User: The target is ribosomal silencing factor RsfS from a Chloroflexota bacterium, possibly just one domain of it.

Target: MERPRRVKSPRKLPRKAEPQGILDFAHLAIDAVESKKGSAIVLLDVRNLSMFTDYFLICSGESERQIKAIAGGVQEALDTGGLRRLGHEGSAESGWVLLDYGDLMVHIFAPEQRDYYDLEELWKEAPRVVTIQ

Starting binder: NEEDKEKMHEYMRKFFKLLKEVKIAAQEGDKEKFEEKVEEFDELFDEFKEDFPGDEPPGVAWIKNKPERIVYEFKASQ

Backbone model:
Amino acid sequence: MERPRRVKSPRKLPRKAEPQGILDFAHLAIDAVESKKGSAIVLLDVRNLSMFTDYFLICSGESERQIKAIAGGVQEALDTGGLRRLGHEGSAESGWVLLDYGDLMVHIFAPEQRDYYDLEELWKEAPRVVTIQ
Amino acid sequence: NEEDKEKMHEYMRKFFKLLKEVKIAAQEGDKEKFEEKVEEFDELFDEFKEDFPGDEPPGVAWIKNKPERIVYEFKASQ
Repeated sequence: MERPRRVKSPRKLPRKAEPQGILDFAHLAIDAVESKKGSAIVLLDVRNLSMFTDYFLICSGESERQIKAIAGGVQEALDTGGLRRLGHEGSAESGWVLLDYGDLMVHIFAPEQRDYYDLEELWKEAPRVVTIQ
Repeated sequence: NEEDKEKMHEYMRKFFKLLKEVKIAAQEGDKEKFEEKVEEFDELFDEFKEDFPGDEPPGVAWIKNKPERIVYEFKASQ
């Protein structure tokens, strides 16, 4: 049984490759946040600091409506990509929505709640993989 | 309000320290230690509610449910 020689053909990527690991899903979520005009996007690598997840994605929405839109966009993007949501805490009305995807936690804040809880200070030793104004 | 933020962070650090101990006990298969640390977590949570009465922050709600999920996920990965 002789296999034809392959294999550098995959250089042509007609669209985004399927997500291969949690960082690919994090970037899908970031794209979704940006498509809903979410702001102040930070991706924290907490693998060496937290034994419960690998990454925190933190972003801001300016209104309850926008926070709902961001949350919905992230959920749609990750579901389409094949990453199942494990949990949901909070609400747009409270100013903090937490979407639990296991190895990725997505935090969507109103600006005042983001400043108050200041998860970025709490986790300041975590490397910042992404920072987008 | 900075004093409240600092106190909140101290609780969060304590919660994560206990969660780490819960996960270690689960990894070692030490159910008695796992249950002991979950009880210590519940006691810390009660103390937190005394200092921060009111609606439970989403991050605290997530932490509160984590010990049971750790055991489930760990066993499923074996």

Where does the binder sit?

Reply: Its first helix lies along the target's Tyr116, Tyr117, Asp118, Glu121 and Leu122, then reaches Trp123, Met51 and Phe52. Its third helix crosses a target sheet, where hydrophobic Trp96, Leu98 and Met105 sit beside acidic Glu89 and Asp100.

All structures and outcomes here are computed predictions, judged at the interface, rather than measurements. Each design edits the template, meaning the best binder so far, and replaces it only by doing better.

User: What do Lys5Asn and Pro58Met do?

Reply: They are predicted to weaken binding greatly. In the template, first-helix Lys5 forms a salt bridge with target Asp118, and third-helix Pro58 rests on target Glu89, Gly90 and Trp96. Asparagine loses the charge and methionine the rigid ring. Either could matter, but the variant has no reliable placement from which to read new contacts.

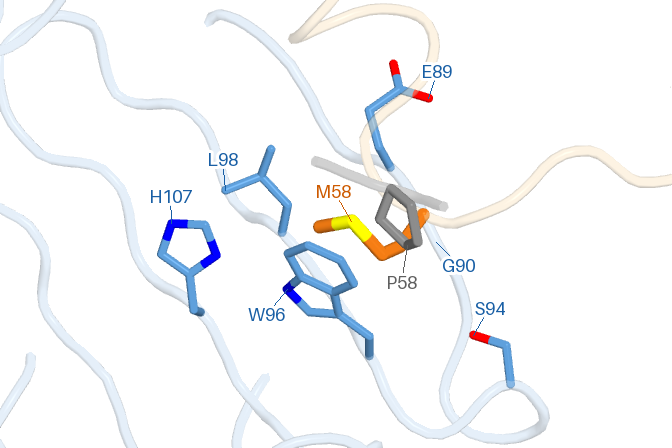
Pro58Met near target Glu89, Gly90 and Trp96, with the old side chain gray, the new one orange and target residues blue. These views use one predicted model apiece and draw its polar contacts as dashes; the description keeps to bonds found in a majority of the models.

User: And Asn1Lys with Lys5Glu?

Reply: This pair is also predicted to weaken binding sharply, and the docking becomes uncertain. The binder's terminal Asn1 only grazes target Tyr116, so suspicion falls on Glu5, which would put a negative charge beside target Asp118.

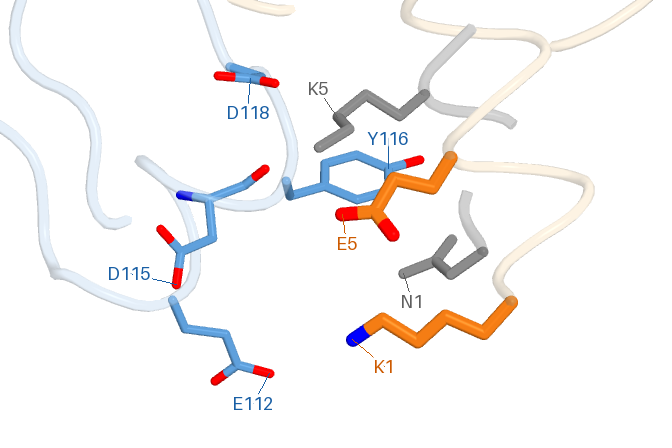
Lys5Glu and Asn1Lys near target Asp115, Tyr116 and Asp118.

User: How about Lys5Arg, Gln27Asn, Ala61His and Trp62Tyr?

Reply: Predicted binding weakens greatly, with no dependable pose. Arginine keeps the positive charge, and Gln27 only skims target Met51. In the third helix, however, Trp62 covers target Leu98 and Met105 and hydrogen-bonds to Asp100, which tyrosine may not reproduce. Histidine also adds bulk where Ala61 meets target Glu89. No single edit can be blamed.

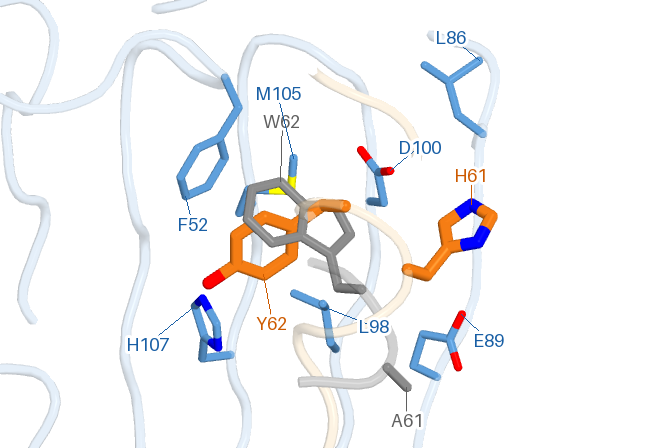
Trp62Tyr and Ala61His near target Glu89, Leu98, Asp100 and Met105.

User: What about Phe16Tyr, Leu19Glu, Gln27Leu and Arg69Ile?

Reply: Together they are predicted to weaken binding severely. The binder's Phe16 and Leu19 both lean on target Phe52, and Phe16 also meets target Trp123, while Gln27 and Arg69 contribute little contact. A hydroxyl and a carboxylate may suit that aromatic patch poorly, though the model finds no clear arrangement to confirm it.

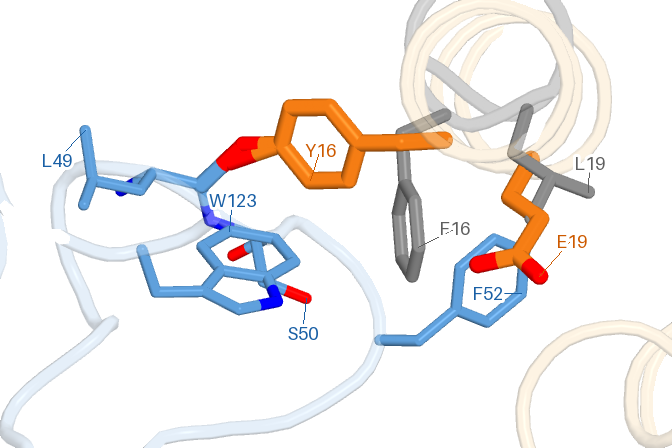
Phe16Tyr and Leu19Glu near target Phe52 and Trp123.

User: Suppose the edits are Lys5Phe, Pro58Met, Ala61Arg and Trp62Leu.

Reply: A large weakening of binding is predicted, and the binder's position is unresolved. Phenylalanine cannot form a salt bridge with target Asp118, and leucine cannot hydrogen-bond to target Asp100. The binder's compact Pro58 and Ala61 also become long side chains against the sheet, so several causes are plausible.

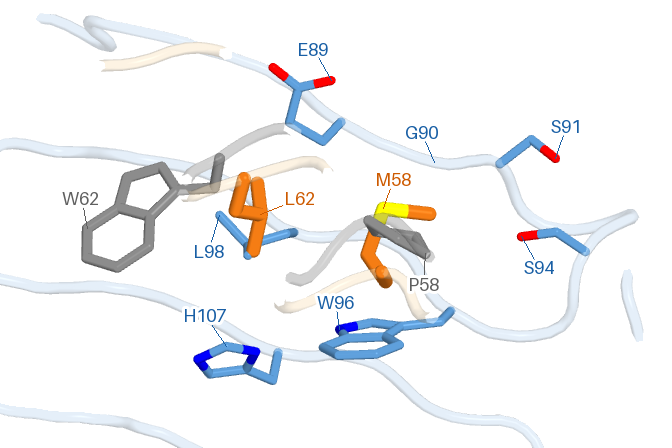
Pro58Met and Trp62Leu, overlaid on the earlier design's pose, near target Glu89, Trp96 and Leu98.

User: What happens with Asn1Tyr and Leu19Lys?

Reply: They are predicted to weaken binding substantially. Neither new residue keeps a steady hold on the target, whereas Leu19 lies against target Phe52. The binder's Lys23 also loses target Met51, and its Pro58 loses target Glu89. Binder Lys20 and Trp62 pick up target Phe52 and Glu89 respectively, apparently without compensating. Losing the hydrophobic leucine is the likelier cause.

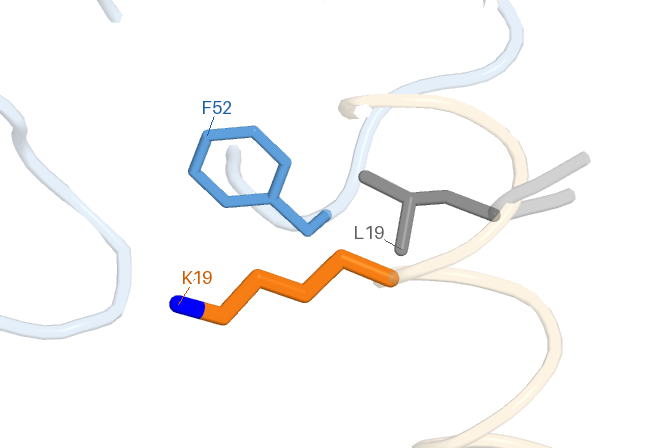
Leu19Lys near target Phe52.

User: And Lys5Glu with His9Phe?

Reply: The prediction is much weaker binding, without a trustworthy pose. The binder's His9 hydrogen-bonds to the backbone of target Tyr117 and nestles against Asp118, Glu121 and Leu122. Phenylalanine has no polar ring atoms for that bond, but the charge reversal at position 5 could be enough by itself.

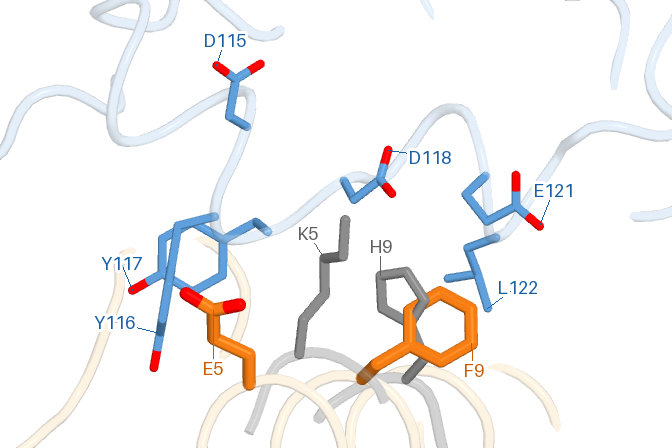
His9Phe and Lys5Glu near target Tyr117, Asp118, Glu121 and Leu122.

User: How do His9Asn, Lys23Ala, Asn65Leu and Glu73Arg fare?

Reply: They are predicted to weaken binding greatly, leaving the placement in doubt. Asparagine may not match His9's reach, and alanine removes Lys23's packing and hydrogen bond to the backbone of target Met51. In the third helix, Asn65 only brushes target Glu89 and Glu73 has no lasting partner, making those edits less obvious suspects.

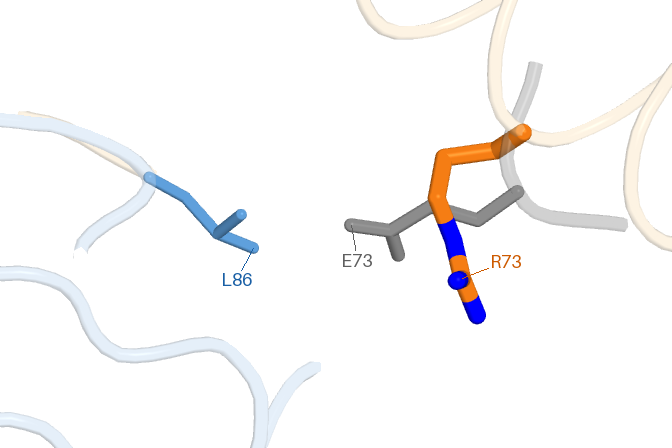
Glu73Arg, overlaid on the earlier design's pose, near target Leu86.

User: What about Lys23Ile and Trp62Arg?

Reply: Binding is predicted to weaken steeply, and no convincing complex emerges. Isoleucine cannot supply Lys23's hydrogen bond to target Met51. Arginine might pair with target Asp100, but is probably a poor substitute for tryptophan's broad ring over target Leu98 and Met105.

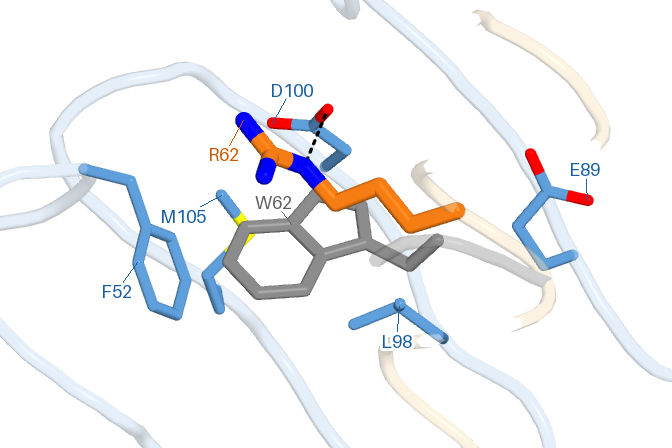
Trp62Arg near target Leu98, Asp100 and Met105.

User: And Lys20Arg with Glu73Met?

Reply: This design is predicted to weaken binding. First-helix Lys20 rests on target Met51, whereas neither Arg20 nor Met73 engages the target consistently. Binder Lys23 loses its hydrogen bond, and Ala61 leaves target Glu89, although binder Met12 and Pro57 gain target Leu119 and Trp96 respectively. Keeping a residue's charge need not preserve its packing.

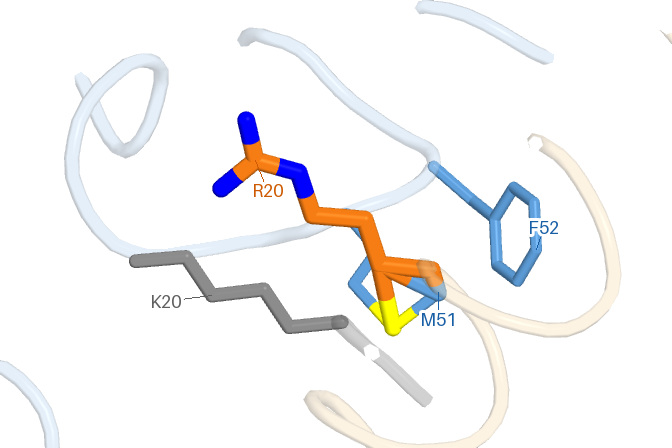
Lys20Arg near target Met51 and Phe52.

User: What do Leu19Phe, Lys23Leu, Pro57Glu and Ile70Gln do?

Reply: They weaken predicted binding by a wide margin, with no settled pose. The binder's loop residue Pro57 sits on target Tyr117, and glutamate trades that rigid, nonpolar contact for flexibility and charge. The other edits reshape the surface facing target Met51 and Phe52, so the cause stays open.

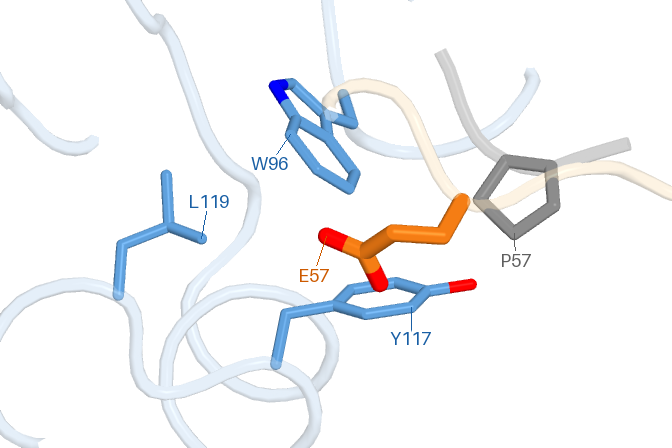
Pro57Glu, overlaid on the earlier design's pose, near target Trp96, Tyr117 and Leu119.

User: How about Phe16Gly, Lys23Leu, Arg69Lys and Glu73Asp?

Reply: Weaker binding is predicted. Gly16 and Leu23 only graze target Phe52, replacing Phe16's aromatic packing and Lys23's hold on target Met51. Binder positions 69 and 73 remain disengaged. The lost first-helix contacts probably explain the decline, and glycine may also loosen the helix.

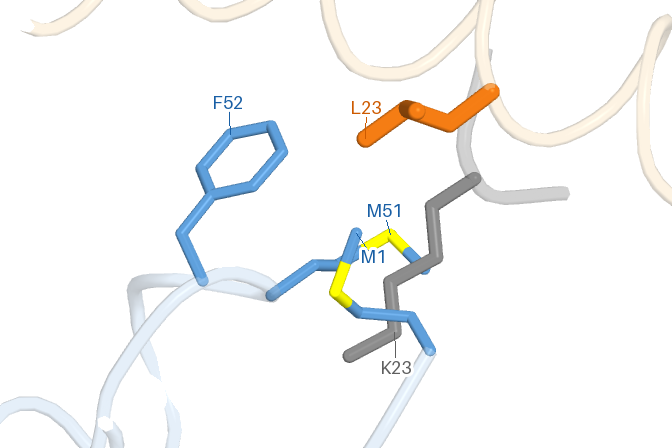
Lys23Leu near target Met51 and Phe52.

User: And the binder's Phe52Glu with Pro57Arg?

Reply: These loop edits are predicted to weaken binding heavily, and the pose is unreliable. The binder's own Phe52 makes only glancing contact with target Tyr116, but may help support the loop that holds Pro57 against target Tyr117. Making both residues charged could disturb that arrangement.

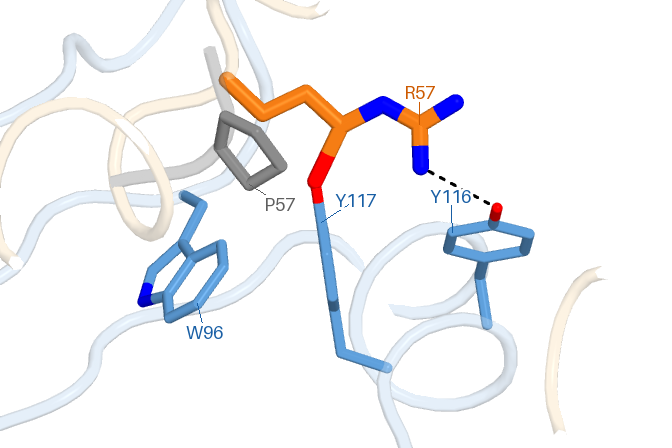
Pro57Arg near target Trp96, Tyr116 and Tyr117.

User: What happens with Leu19Ile, Pro57Met, Trp62Phe and Ile70Met?

Reply: The model predicts far weaker binding and cannot place the binder with confidence. All the replacements are hydrophobic, but phenylalanine lacks Trp62's hydrogen-bond donor for target Asp100. The others change the shapes offered to target Phe52 and Tyr117. Hydrophobicity alone appears insufficient.

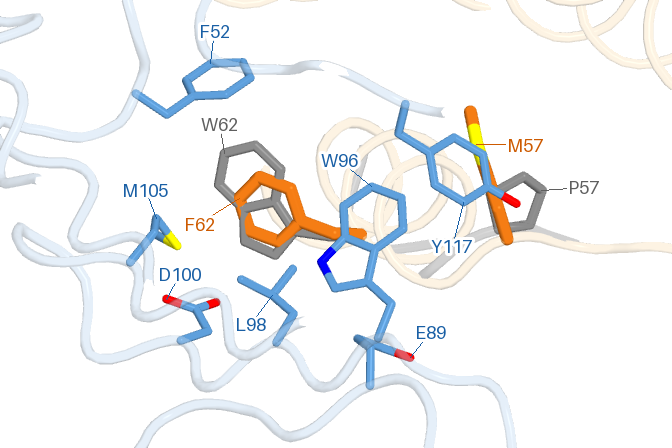
Trp62Phe and Pro57Met near target Leu98, Asp100, Met105 and Tyr117.

User: What about Gln27Leu and Asn65Tyr?

Reply: They are predicted to weaken binding drastically, with the docking left uncertain. Gln27 and Asn65 only skim target Met51 and Glu89 respectively, so the old contacts do not explain it. Tyrosine might crowd the sheet's acidic edge, but that is speculation.

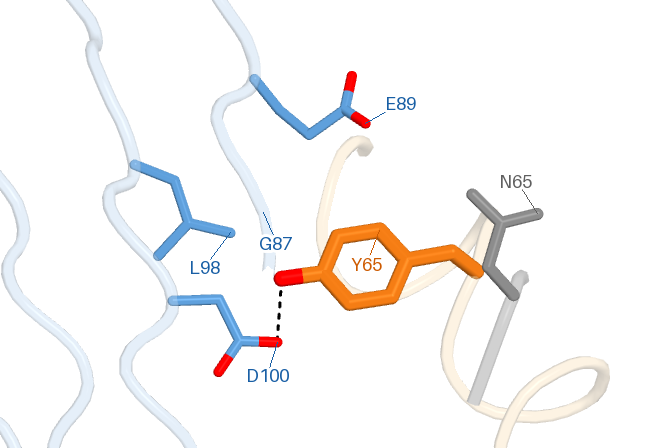
Asn65Tyr near target Glu89, Leu98 and Asp100.

User: And Lys20Glu with Gly59Leu?

Reply: This pair is predicted to strengthen binding and becomes part of the template. In the third helix, Gly59 hardly reaches target Trp96 and Leu98, whereas leucine packs against both and against Trp123, apparently filling a hydrophobic gap. Glu20 keeps target Met51 and adds Phe52. Binder Pro57 and Trp62 also gain target Trp96 and Phe52 respectively. Filling the gap is an appealing explanation, but neither edit is tested alone.

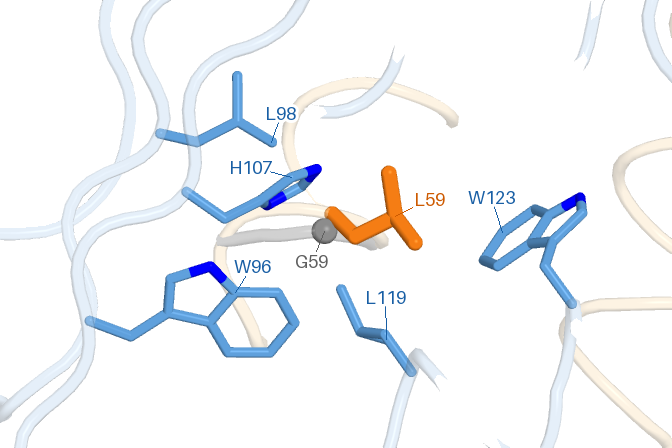
Gly59Leu near target Trp96, Leu98 and Trp123.

User: How do Gln27Met and Phe41Leu fare?

Reply: They are predicted to strengthen binding greatly, and both carry forward. Their own contacts do not explain why: Met27 only skims target Met51, as glutamine does, and position 41, in the second helix, has no regular target contact either way. Elsewhere, binder Arg69 gains a salt bridge with target Asp100 while Pro57 leaves target Trp96. A subtle repacking of the binder's helices may be responsible.

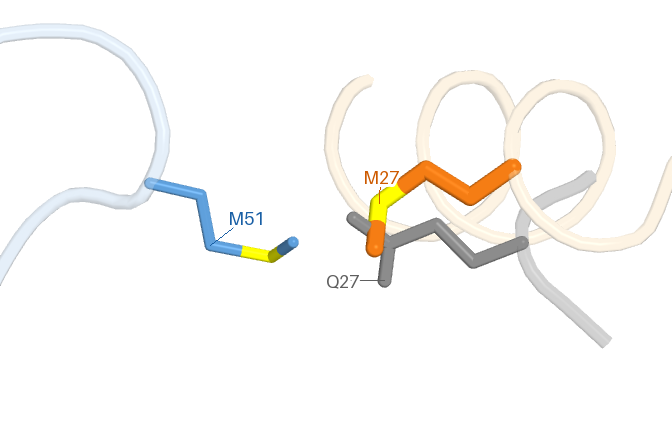
Gln27Met near target Met51.

User: What about Phe16Gln and Gly29Asn?

Reply: They are predicted to weaken binding, so the template stays. Gln16 hydrogen-bonds to the backbone of target Leu49 but gives up the packing on target Phe52 and Trp123. Loop position 29 stays out of the interface. Binder Asp55 gains a hydrogen bond to target Tyr117, and Pro57 regains target Trp96, yet these gains seem not to repay the lost ring.

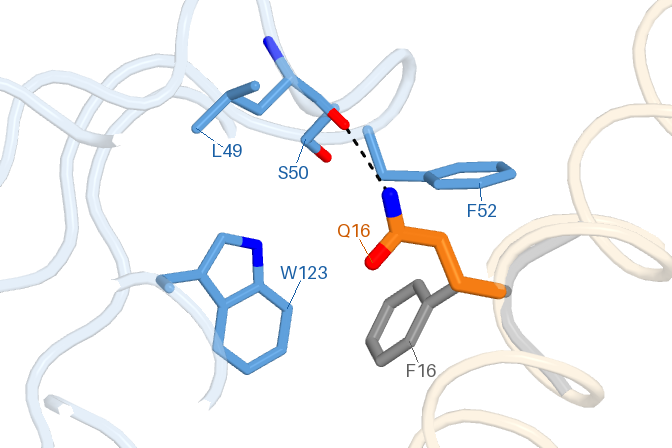
Phe16Gln near target Leu49, Phe52 and Trp123.

User: And Ala61Lys, Asn65Lys, Lys66Gln and Pro67Leu?

Reply: These third-helix edits are predicted to strengthen binding, and all are kept. Lys61 retains the contact with target Glu89, while Lys65 replaces the template's hydrogen bond to it with packing and a salt bridge. Gln66 leaves target Phe52 and just brushes Asp100. Leu67 has no steady target partner, though removing proline may steady the helix.

The gain comes despite binder Phe16 leaving target Phe52, Lys23 losing its hydrogen bond and Arg69 losing its salt bridge. Better charge matching at target Glu89 is a plausible reason, though no edit is isolated.

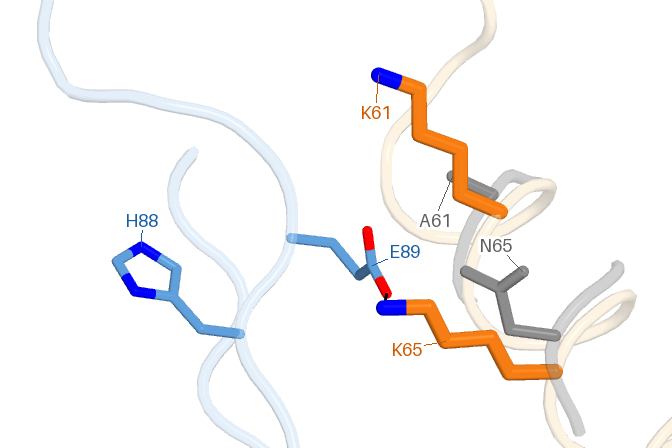
Asn65Lys and Ala61Lys near target His88 and Glu89.

User: Which design is best overall?

Reply: That one, with a confidently modelled interface and much stronger predicted binding than the start. It carries Lys20Glu, Gln27Met, Phe41Leu, Gly59Leu, Ala61Lys, Asn65Lys, Lys66Gln and Pro67Leu.

Final binder: NEEDKEKMHEYMRKFFKLLEEVKIAAMEGDKEKFEEKVEELDELFDEFKEDFPGDEPPLVKWIKKQLERIVYEFKASQ

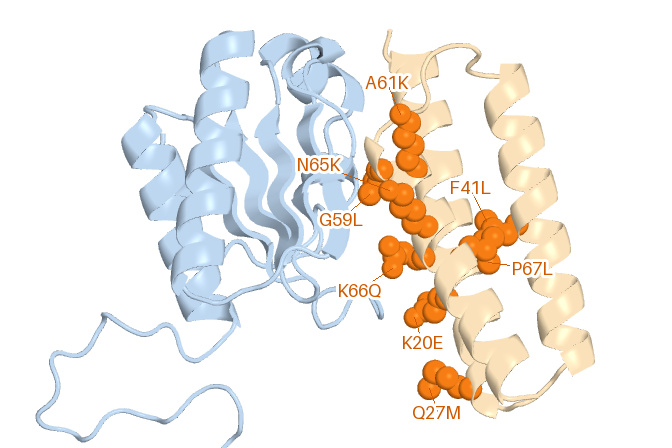
The whole final complex, with the target pale blue, the binder pale orange and side chains that differ from the start as orange spheres.

User: What does this target want from a binder?

Reply: The predictions favor well-fitted hydrophobic side chains bordered by partners for the target's acids. On the first helix, that means Lys5 for target Asp118, His9 for the backbone around target Tyr117, and Met8, Met12 and Arg13 along target Tyr116, Tyr117 and Leu122. Further along, they favor aromatic Phe16 on target Trp123, nonpolar Leu19 on target Phe52, and Glu20, Lys23 and Ile24 around target Met51.

Toward the sheet, they favor compact prolines at binder positions 57 and 58, Leu59 against target Trp96, Leu98 and Trp123, and lysines at 61 and 65 beside target Glu89. The binder's Trp62 both covers target Leu98 and Met105 and hydrogen-bonds to Asp100.

They argue against reversing the charge at binder position 5, putting charge at 19, shrinking Phe16 or making it polar, and replacing His9, Trp62 or those prolines, even with similar residues. Since every design combines edits, these preferences for individual positions remain inferences.